# Side-chain swaps in a nanobody against Immunity protein 35

The target is Immunity protein 35 from Pseudonocardiaceae, possibly a single domain of it.

Target sequence: MEVTRADAVERARTALQDHYGKDLHDDELGTVVVQEELVEEYPAAWLVPFASEHFIRTGDLNYALVPSVLLVPKDGSPAHYPPSAIPVVEYLENVASGRTQWLG

Its site consists largely of loops, including Gly59, Leu61, Ala64, Val66, Ser68 and Pro82. Strands contribute Glu40, Leu47, Pro49 and Val69, and helices add Leu38, Phe55 and Val88.

Starting nanobody: QVQLQESGGGLVQAGGSLRLSCAASGTISDFDIAGWYRQAPGKERELVAGINSYGIRFYADSVKGRFTISRDNAKNTVYLQMNSLKPEDTAVYYCAVLRVLGGDSRDRKVYWGQGTQVTVSS

Predicted starting complex, target first:
């Protein structure tokens, strides 16, 4: 059974707690939220964006998060940030074709 | 330092289209986030559209389905295609980019263009 959109959002939220704590809060950038409306589906994974609540409310780039996306593999592998060295679509295509394994 | 130059603004009739360009110059070829903002007289500047380094696009509700942000990394340029323009889209449009230095969110710089006027007549 593949990971659904709803499962991916929850897995992403859990992974963010490992970085931002159970409260999903950064002392400088504020509360972190998953942007469920911006989730994108790819053959091998869900691409799950997240942002600070402050940035969502104001659009102020000083409060934007980097990184701002988690990948949630459909095969149940751990959620992880995309590697910074290659475009995310290329990474996802490489995994789907068997050219590479998940790097997270 | 990064310098941003907007172009493509002007006067257009309602229902028309314009394409804004934001060319970056200087020593920086990458952005972590790029966005278009607008400010109408008497209003606060608002985010219109943004694109991150992963290609995730986001839009203000008022422009969804009408505006499209895109990016040409080879030219270090960000575009805003504006279709089905309405008089309420009249504003000065600004390009902005975020660059995070040092590998995390602790050291960051935001760069702004000077703005380009878009006027939509009824």
């Amino acid at each position: 059974m593949e990971v659904t959109r709803a499962d991916a959002v929850e897995r992403a939220r859990t992974a963010l707690q490992d970085h931002y704590g159970k409260d999903l809060h950064d002392d400088e950038l504020g509360t972190v939220v998953v942007q469920e409306e911006l989730v994108e589906e790819y053959p091998a994974a869900w691409l799950v964006p997240f942002a600070s609540e402050h940035f969502i409310r104001t659009g102020d780039l000083n409060y934007a998060l980097v990184p701002s996306v988690l990948l949630v593999p459909k095969d149940g592998s751990p959620a992880h940030y995309p590697p910074s060295a290659i475009p995310v679509v290329e990474y996802l295509e490489n995994v789907a074709s068997g050219r590479t394994q998940w790097l997270g | 330092q990064v310098q941003l130059q907007e172009s493509g603004g002007g006067l257009v009739q309602a229902g028309g289209s314009l394409r804004l360009s934001c060319a970056a110059s200087g020593t920086i070829s990458d952005f972590d986030i790029a966005g278009w903002y607008r400010q109408a007289p008497g209003k606060e500047r608002e985010l219109v559209a943004g694109i991150n380094s992963y290609g995730i696009r986001f839009y203000a509700d008022s422009v969804k389905g009408r505006f499209t942000i895109s990016r040409d990394n080879a030219k270090n340029t960000v575009y805003l295609q504006m279709n089905s323009l309405k008089p309420e889209d009249t504003a000065v449009y600004y390009c902005a980019v975020l660059r995070v230095l040092g590998g995390d969110s602790r050291d960051r710089k935001v760069y702004w263009g000077q703005g380009t006027q878009v006027t939509v007549s009824s």

Numbering is sequential along each chain, not an antibody scheme. All structures and outcomes here are computed, and none is measured. Each variant is compared with the incumbent, the best design so far, and every swap is in the binder.

## Asn52Lys and Phe58Val

What happens when CDR2 takes both Asn52Lys and Phe58Val?

Result: Predicted affinity decreases. Lysine touches the target's Ser68 without asparagine's hydrogen bond, valine loses the ring's contact with target Phe55, and binder Ile56 leaves target Pro49. Either swap could be responsible, and neither is kept.

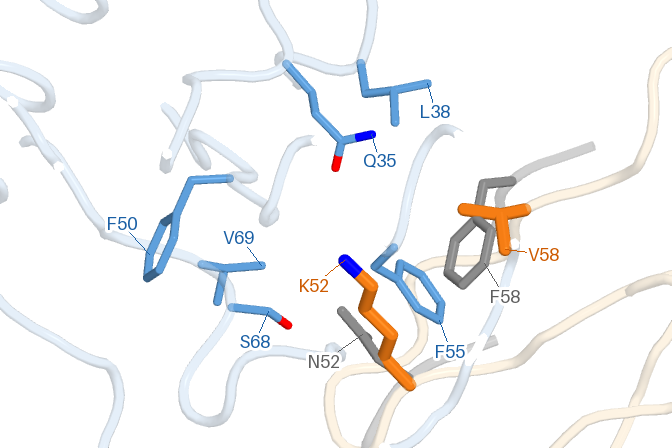
Asn52Lys and Phe58Val near target Phe55 and Ser68, with old side chains gray, new ones orange and target residues blue. The close-ups each come from a single predicted structure, whose polar contacts are dashed; the text follows the consensus of the predictions, so the two can differ.

## Ser105Pro

How does Ser105Pro fare in CDR3?

Result: The prediction is about level, so serine stays. Serine grazes target Leu29 and Val66, and proline only Val66. Binder Ile56 gains contact with target Leu38, to no evident benefit.

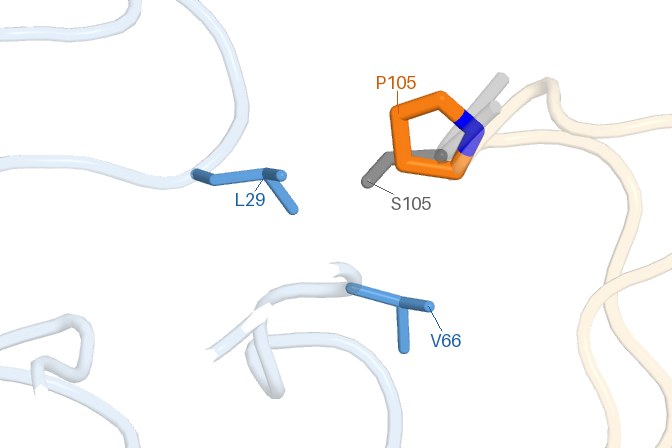
Ser105Pro with target Leu29 and Val66.

## Asp32Glu

What does lengthening a CDR1 acid through Asp32Glu do?

Result: The swap is expected to help and enters the incumbent. Both acids rest against target Val66, while binder Ile56 picks up target Leu38. The extra methylene may suit the nonpolar valine better.

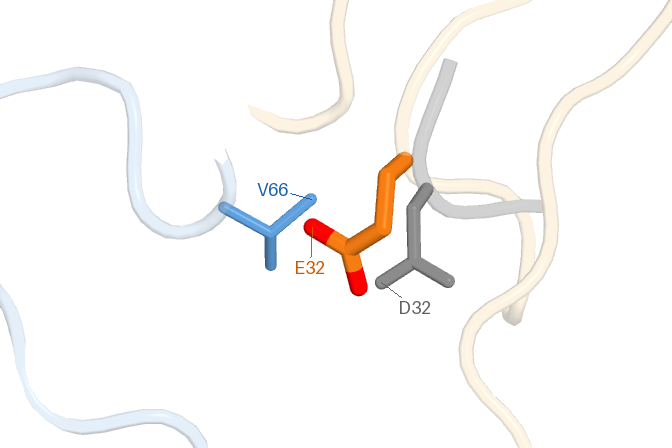
Asp32Glu beside target Val66.

## Ile33Ala and Ile56Val

What if Ile33Ala and Ile56Val shorten two isoleucines?

Result: The pair comes out behind in the prediction and is dropped. In CDR1, Ile33 lies against target Phe55 and Leu61, whereas alanine hardly reaches Leu61. In CDR2, Ile56 meets target Leu38, Glu40, Leu47 and Pro49, while valine retains only Pro49. Either loss could matter.

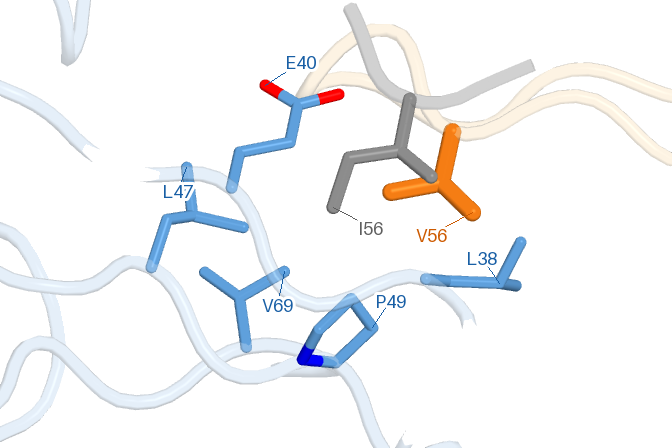
Ile56Val among target Leu38, Glu40, Leu47 and Pro49.

## Ile56Val

How does Ile56Val do alone?

Result: Predicted affinity increases, and valine is kept. It holds target Leu38 and Pro49 but releases Glu40 and Leu47, so a compact side chain may fit more comfortably. This points to Ile33Ala as the previous pair's liability.

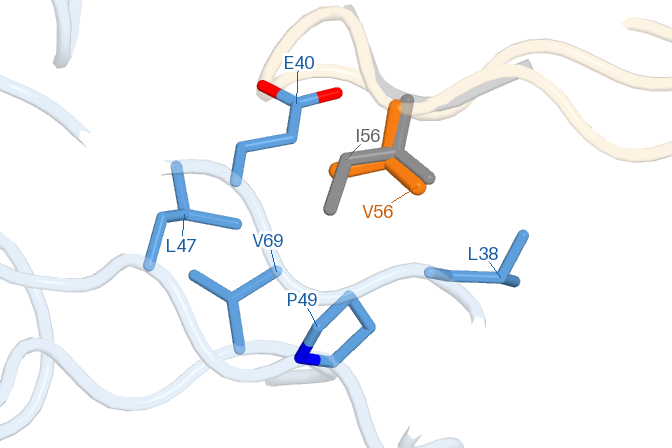
Ile56Val with target Leu38, Glu40, Leu47 and Pro49.

## Gly103Ser

Does Gly103Ser in CDR3 make a difference?

Result: Predicted binding is essentially unchanged, and glycine remains. Neither residue steadily touches the target, although a salt bridge appears between binder Arg106 and target Glu28.

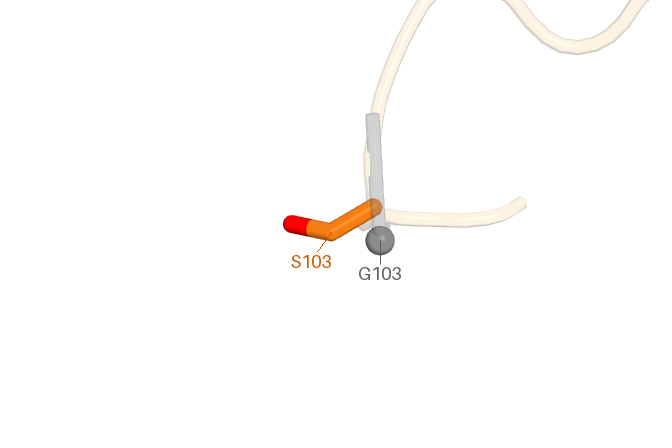
Gly103Ser, with no target residue close enough to draw.

## Val56Phe

What comes of adding an aromatic ring with Val56Phe?

Result: Predicted affinity falls sharply, so valine stays. Phenylalanine adds target Glu40, Leu47 and Val69 to valine's partners, while binder Ser105 loses its packing against target Val66. The ring probably crowds this patch, consistent with valine outdoing isoleucine.

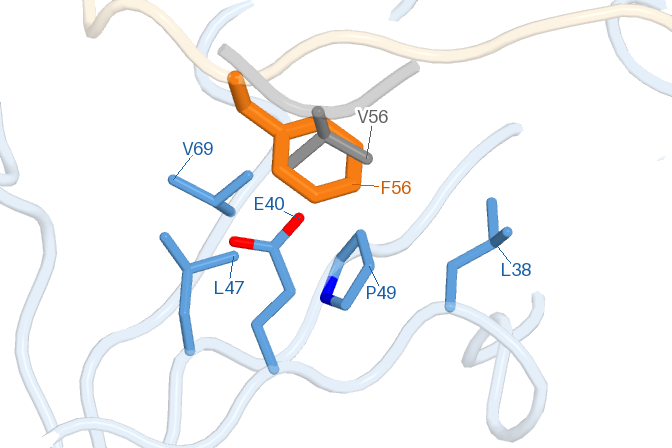
Val56Phe among target Leu38, Glu40, Leu47, Pro49 and Val69.

## Phe58Val and Arg108Leu

How does Phe58Val combine with Arg108Leu in CDR3?

Result: Together they are expected to hurt greatly and are discarded. Valine again loses target Phe55. Leucine cannot make arginine's hydrogen bonds to the backbone of target Leu61 and Ala64, and merely brushes Ala64. This variant cannot separate the two effects.

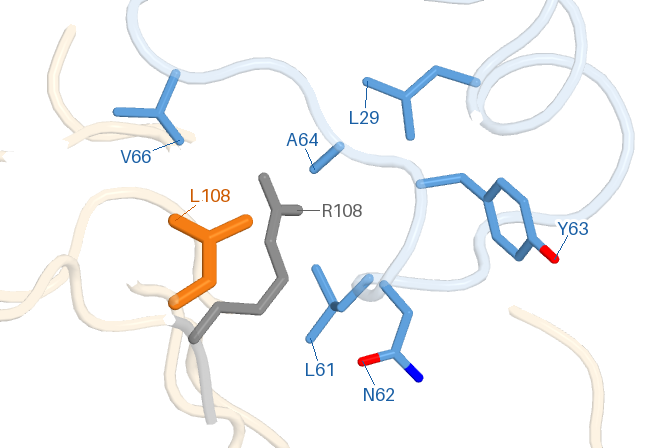
Arg108Leu near target Leu61, Asn62 and Ala64.

## Phe58Tyr

What does the added hydroxyl of Phe58Tyr change?

Result: The variant trails the incumbent in the prediction and is set aside. The ring trades target Phe55 for Leu38. As with both valine variants, losing the aromatic pairing accompanies a setback, suggesting that it matters.

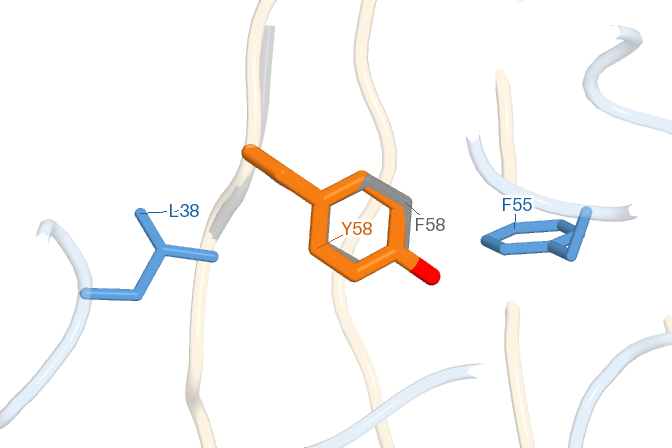
Phe58Tyr with target Leu38 and Phe55.

## Asn52Met and Ser105Ala

What if Asn52Met and Ser105Ala remove two polar groups?

Result: Computed affinity decreases, and neither is retained. Methionine loses the hydrogen bond to target Ser68, while alanine keeps serine's contact with target Val66. Binder Tyr54 leaves target Pro82, meets Leu47 and hydrogen-bonds to Ser68, possibly a poorer arrangement.

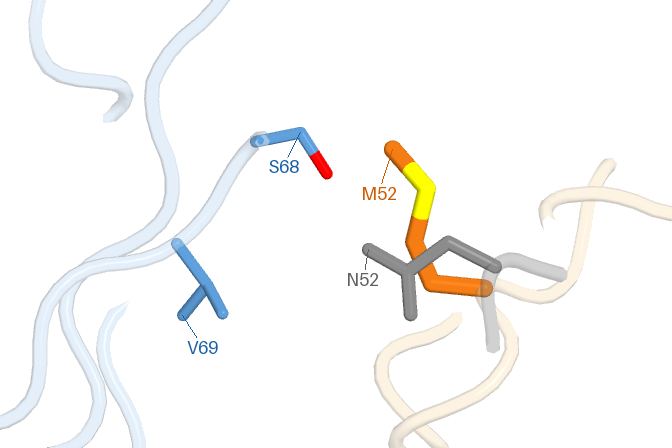
Asn52Met beside target Ser68 and Val69.

## Leu98Arg

How does a new CDR3 charge from Leu98Arg fare?

Result: It comes out far behind in the prediction, so leucine stays. Leu98 sits against target Leu61, but the arginine variant cannot be placed reliably on the target. Charge is plausibly unwelcome at this hydrophobic contact.

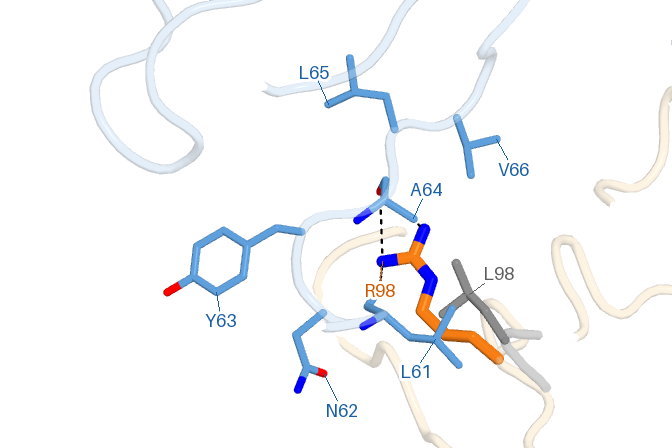
Leu98Arg by the target stretch from Leu61 to Val66.

## Arg108Thr

What follows from shortening arginine with Arg108Thr?

Result: Predicted affinity holds about steady, and the incumbent stands. The backbone bonds to target Leu61 and Ala64 vanish. However, binder Ser105 bonds to the backbone of target Val66, and binder Arg106 forms salt bridges with target Asp26 and Glu28. These may compensate, or Arg108 may contribute little.

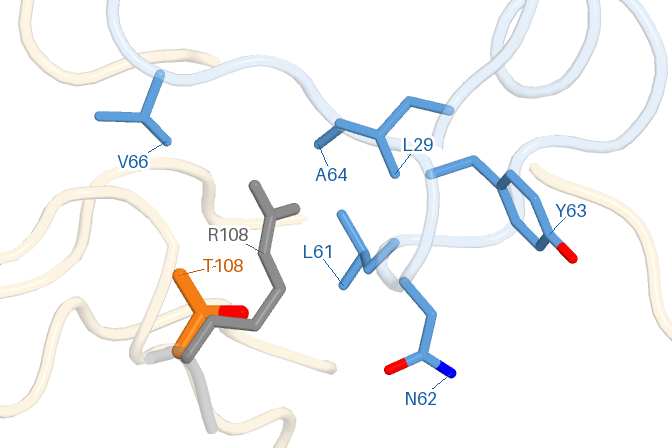
Arg108Thr near target Leu61, Ala64 and Val66.

## Phe31Ile and Ala34Thr

What do Phe31Ile and Ala34Thr do in CDR1?

Result: They come out ahead in the prediction, and both carry forward. Neither position has a stable target contact before or after, so contacts do not explain the gain.

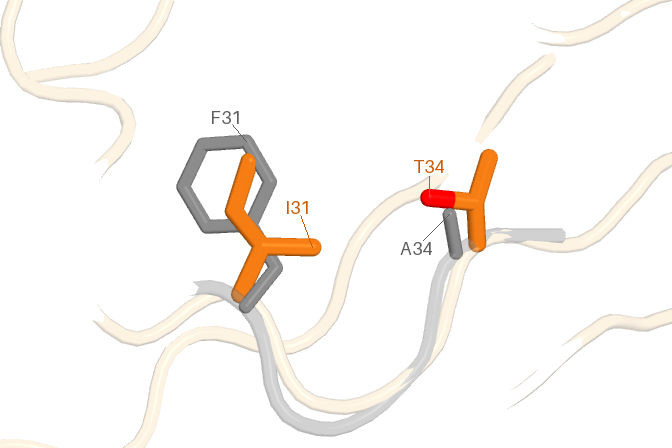
Phe31Ile and Ala34Thr, with no target residue near enough to show.

## Asp30Asn

Does removing a CDR1 charge through Asp30Asn matter?

Result: The prediction scarcely moves, and aspartate is retained. Neither side chain engages the target consistently.

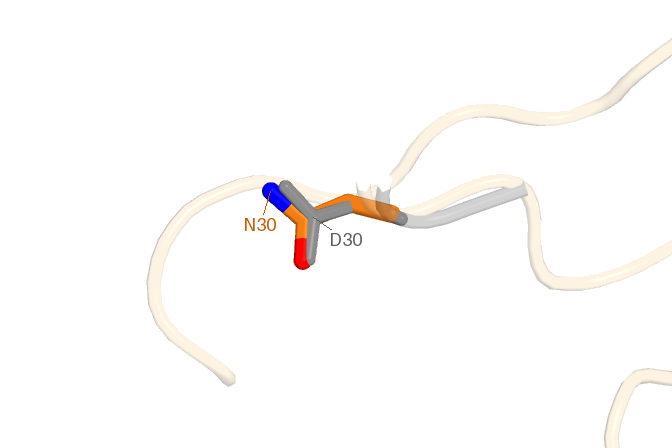
Asp30Asn, with no target residue in drawing range.

## Arg57Tyr

How does CDR2 respond to Arg57Tyr?

Result: The swap is expected to hurt and is not adopted. Both residues only skim target Leu38, leaving the decline unexplained.

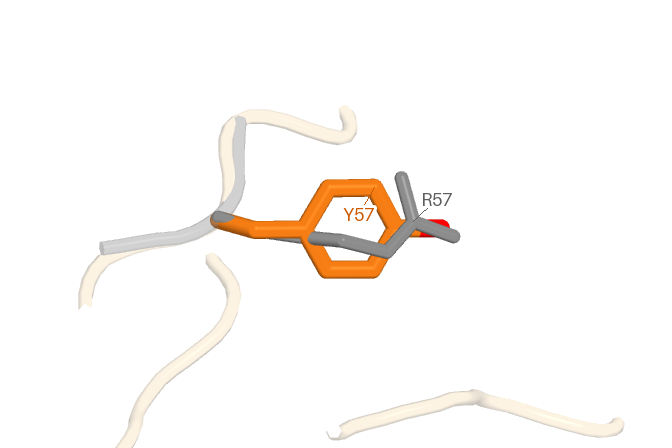
Arg57Tyr, with no target residue close enough to appear.

## Ser53Arg and Ser105Pro

What happens when Ser53Arg in CDR2 accompanies Ser105Pro?

Result: Predicted affinity increases, making this the incumbent. Where Ser53 has no steady partner, arginine hydrogen-bonds to the backbone of target Ser84. Proline firms up a faint contact with target Val66, while binder Asn52 loses its bond to target Ser68. Proline's earlier neutrality hints that arginine contributes, but the background differs, so neither gets sole credit.

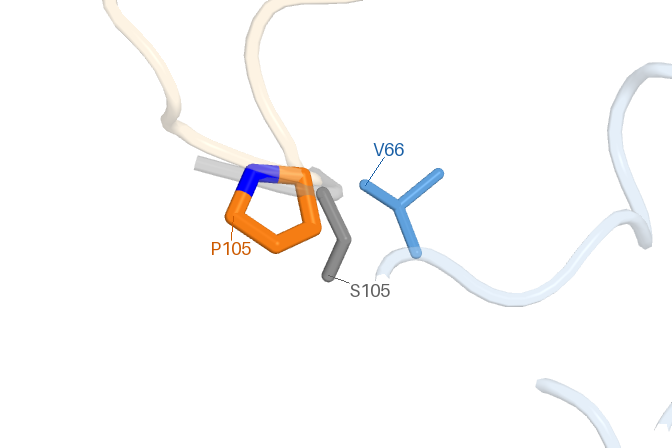
Ser105Pro beside target Val66.

## Tyr54Pro and Ala96Leu

What is the effect of Tyr54Pro in CDR2 with Ala96Leu in CDR3?

Result: Modelled affinity drops steeply, and both are rejected. Proline keeps target Val69 and Val88 but loses Pro82. Leu96 presses on target Leu61, which alanine only grazes, while binder Leu98 loses that contact. Binder Arg53 also loses its bond to target Ser84. A reshaped loop or competition between the leucines could be at fault.

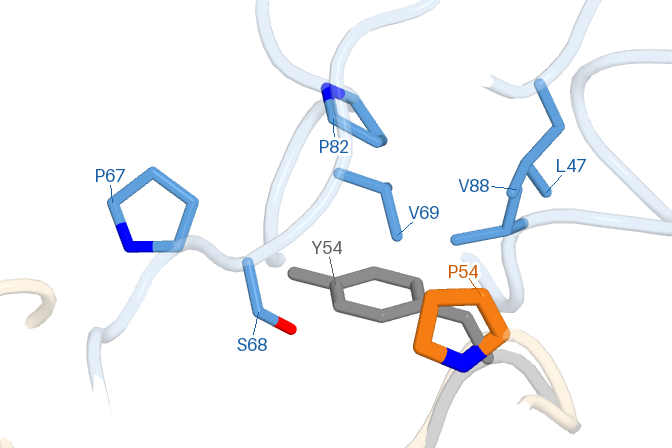
Tyr54Pro among target Val69, Pro82 and Val88.

## Tyr54Val and Arg108Asn

Where do Tyr54Val and Arg108Asn leave the design?

Result: It lands far behind in the prediction, and the incumbent remains. Valine loses target Pro82, and asparagine loses the bonds to target Leu61 and Ala64. Binder Arg53 again releases target Ser84, though binder Asn52 regains target Ser68. Since Arg108Thr is tolerated, suspicion falls on losing tyrosine, but no variant isolates it.

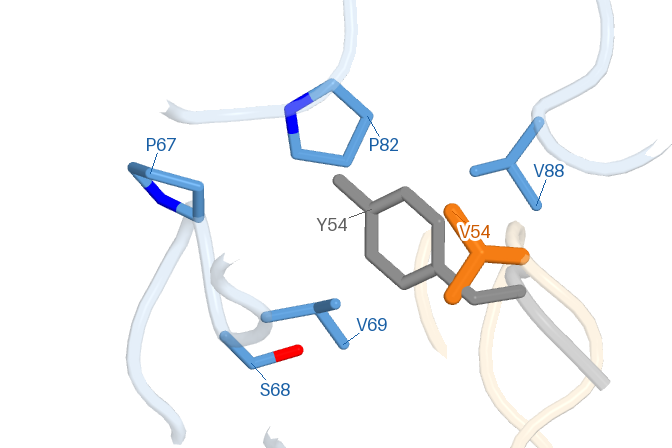
Tyr54Val among target Val69, Pro82 and Val88.

## The resulting design

The best design carries Phe31Ile, Asp32Glu, Ala34Thr, Ser53Arg, Ile56Val and Ser105Pro. It comes out far ahead of the start in the prediction, with a confidently modelled interface.

Final sequence: QVQLQESGGGLVQAGGSLRLSCAASGTISDIEITGWYRQAPGKERELVAGINRYGVRFYADSVKGRFTISRDNAKNTVYLQMNSLKPEDTAVYYCAVLRVLGGDPRDRKVYWGQGTQVTVSS

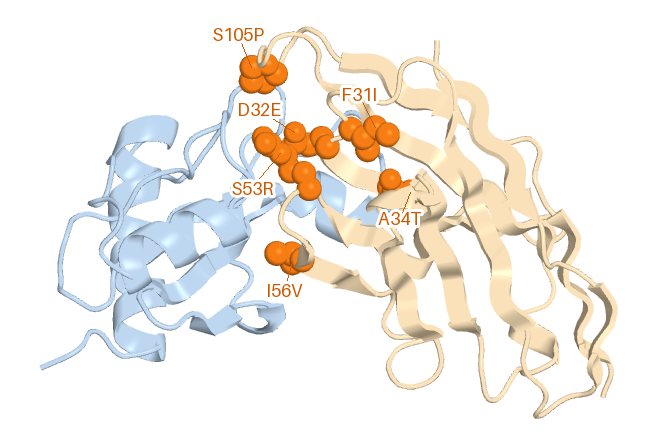
The final complex, with the target pale blue, the binder pale orange and changed side chains as orange spheres.

## What does this target want from a binder?

The predictions favor nonpolar cover for target Leu61, supplied by binder Ile33, Leu98 and Val110, and packing around target Val66 from binder Glu32, Val100 and Pro105. The binder's framework Tyr37 and Leu47 rest on target Gly59, with Tyr37 bonding to its backbone, though neither is varied.

In CDR2 they favor phenylalanine at 58 against target Phe55, compact valine at 56 against target Leu38 and Pro49, and probably tyrosine at 54 spanning target Val69, Pro82 and Val88. Binder Arg53, a long donor reaching the target backbone, is favored alongside Pro105, whereas Arg108 can give way to threonine.

They disfavor bulk at binder position 56, arginine at 98, tyrosine at 57 or 58, and probably alanine at 33. Longer residues at 52 and smaller ones at 54 also look risky, although that evidence comes only from paired swaps.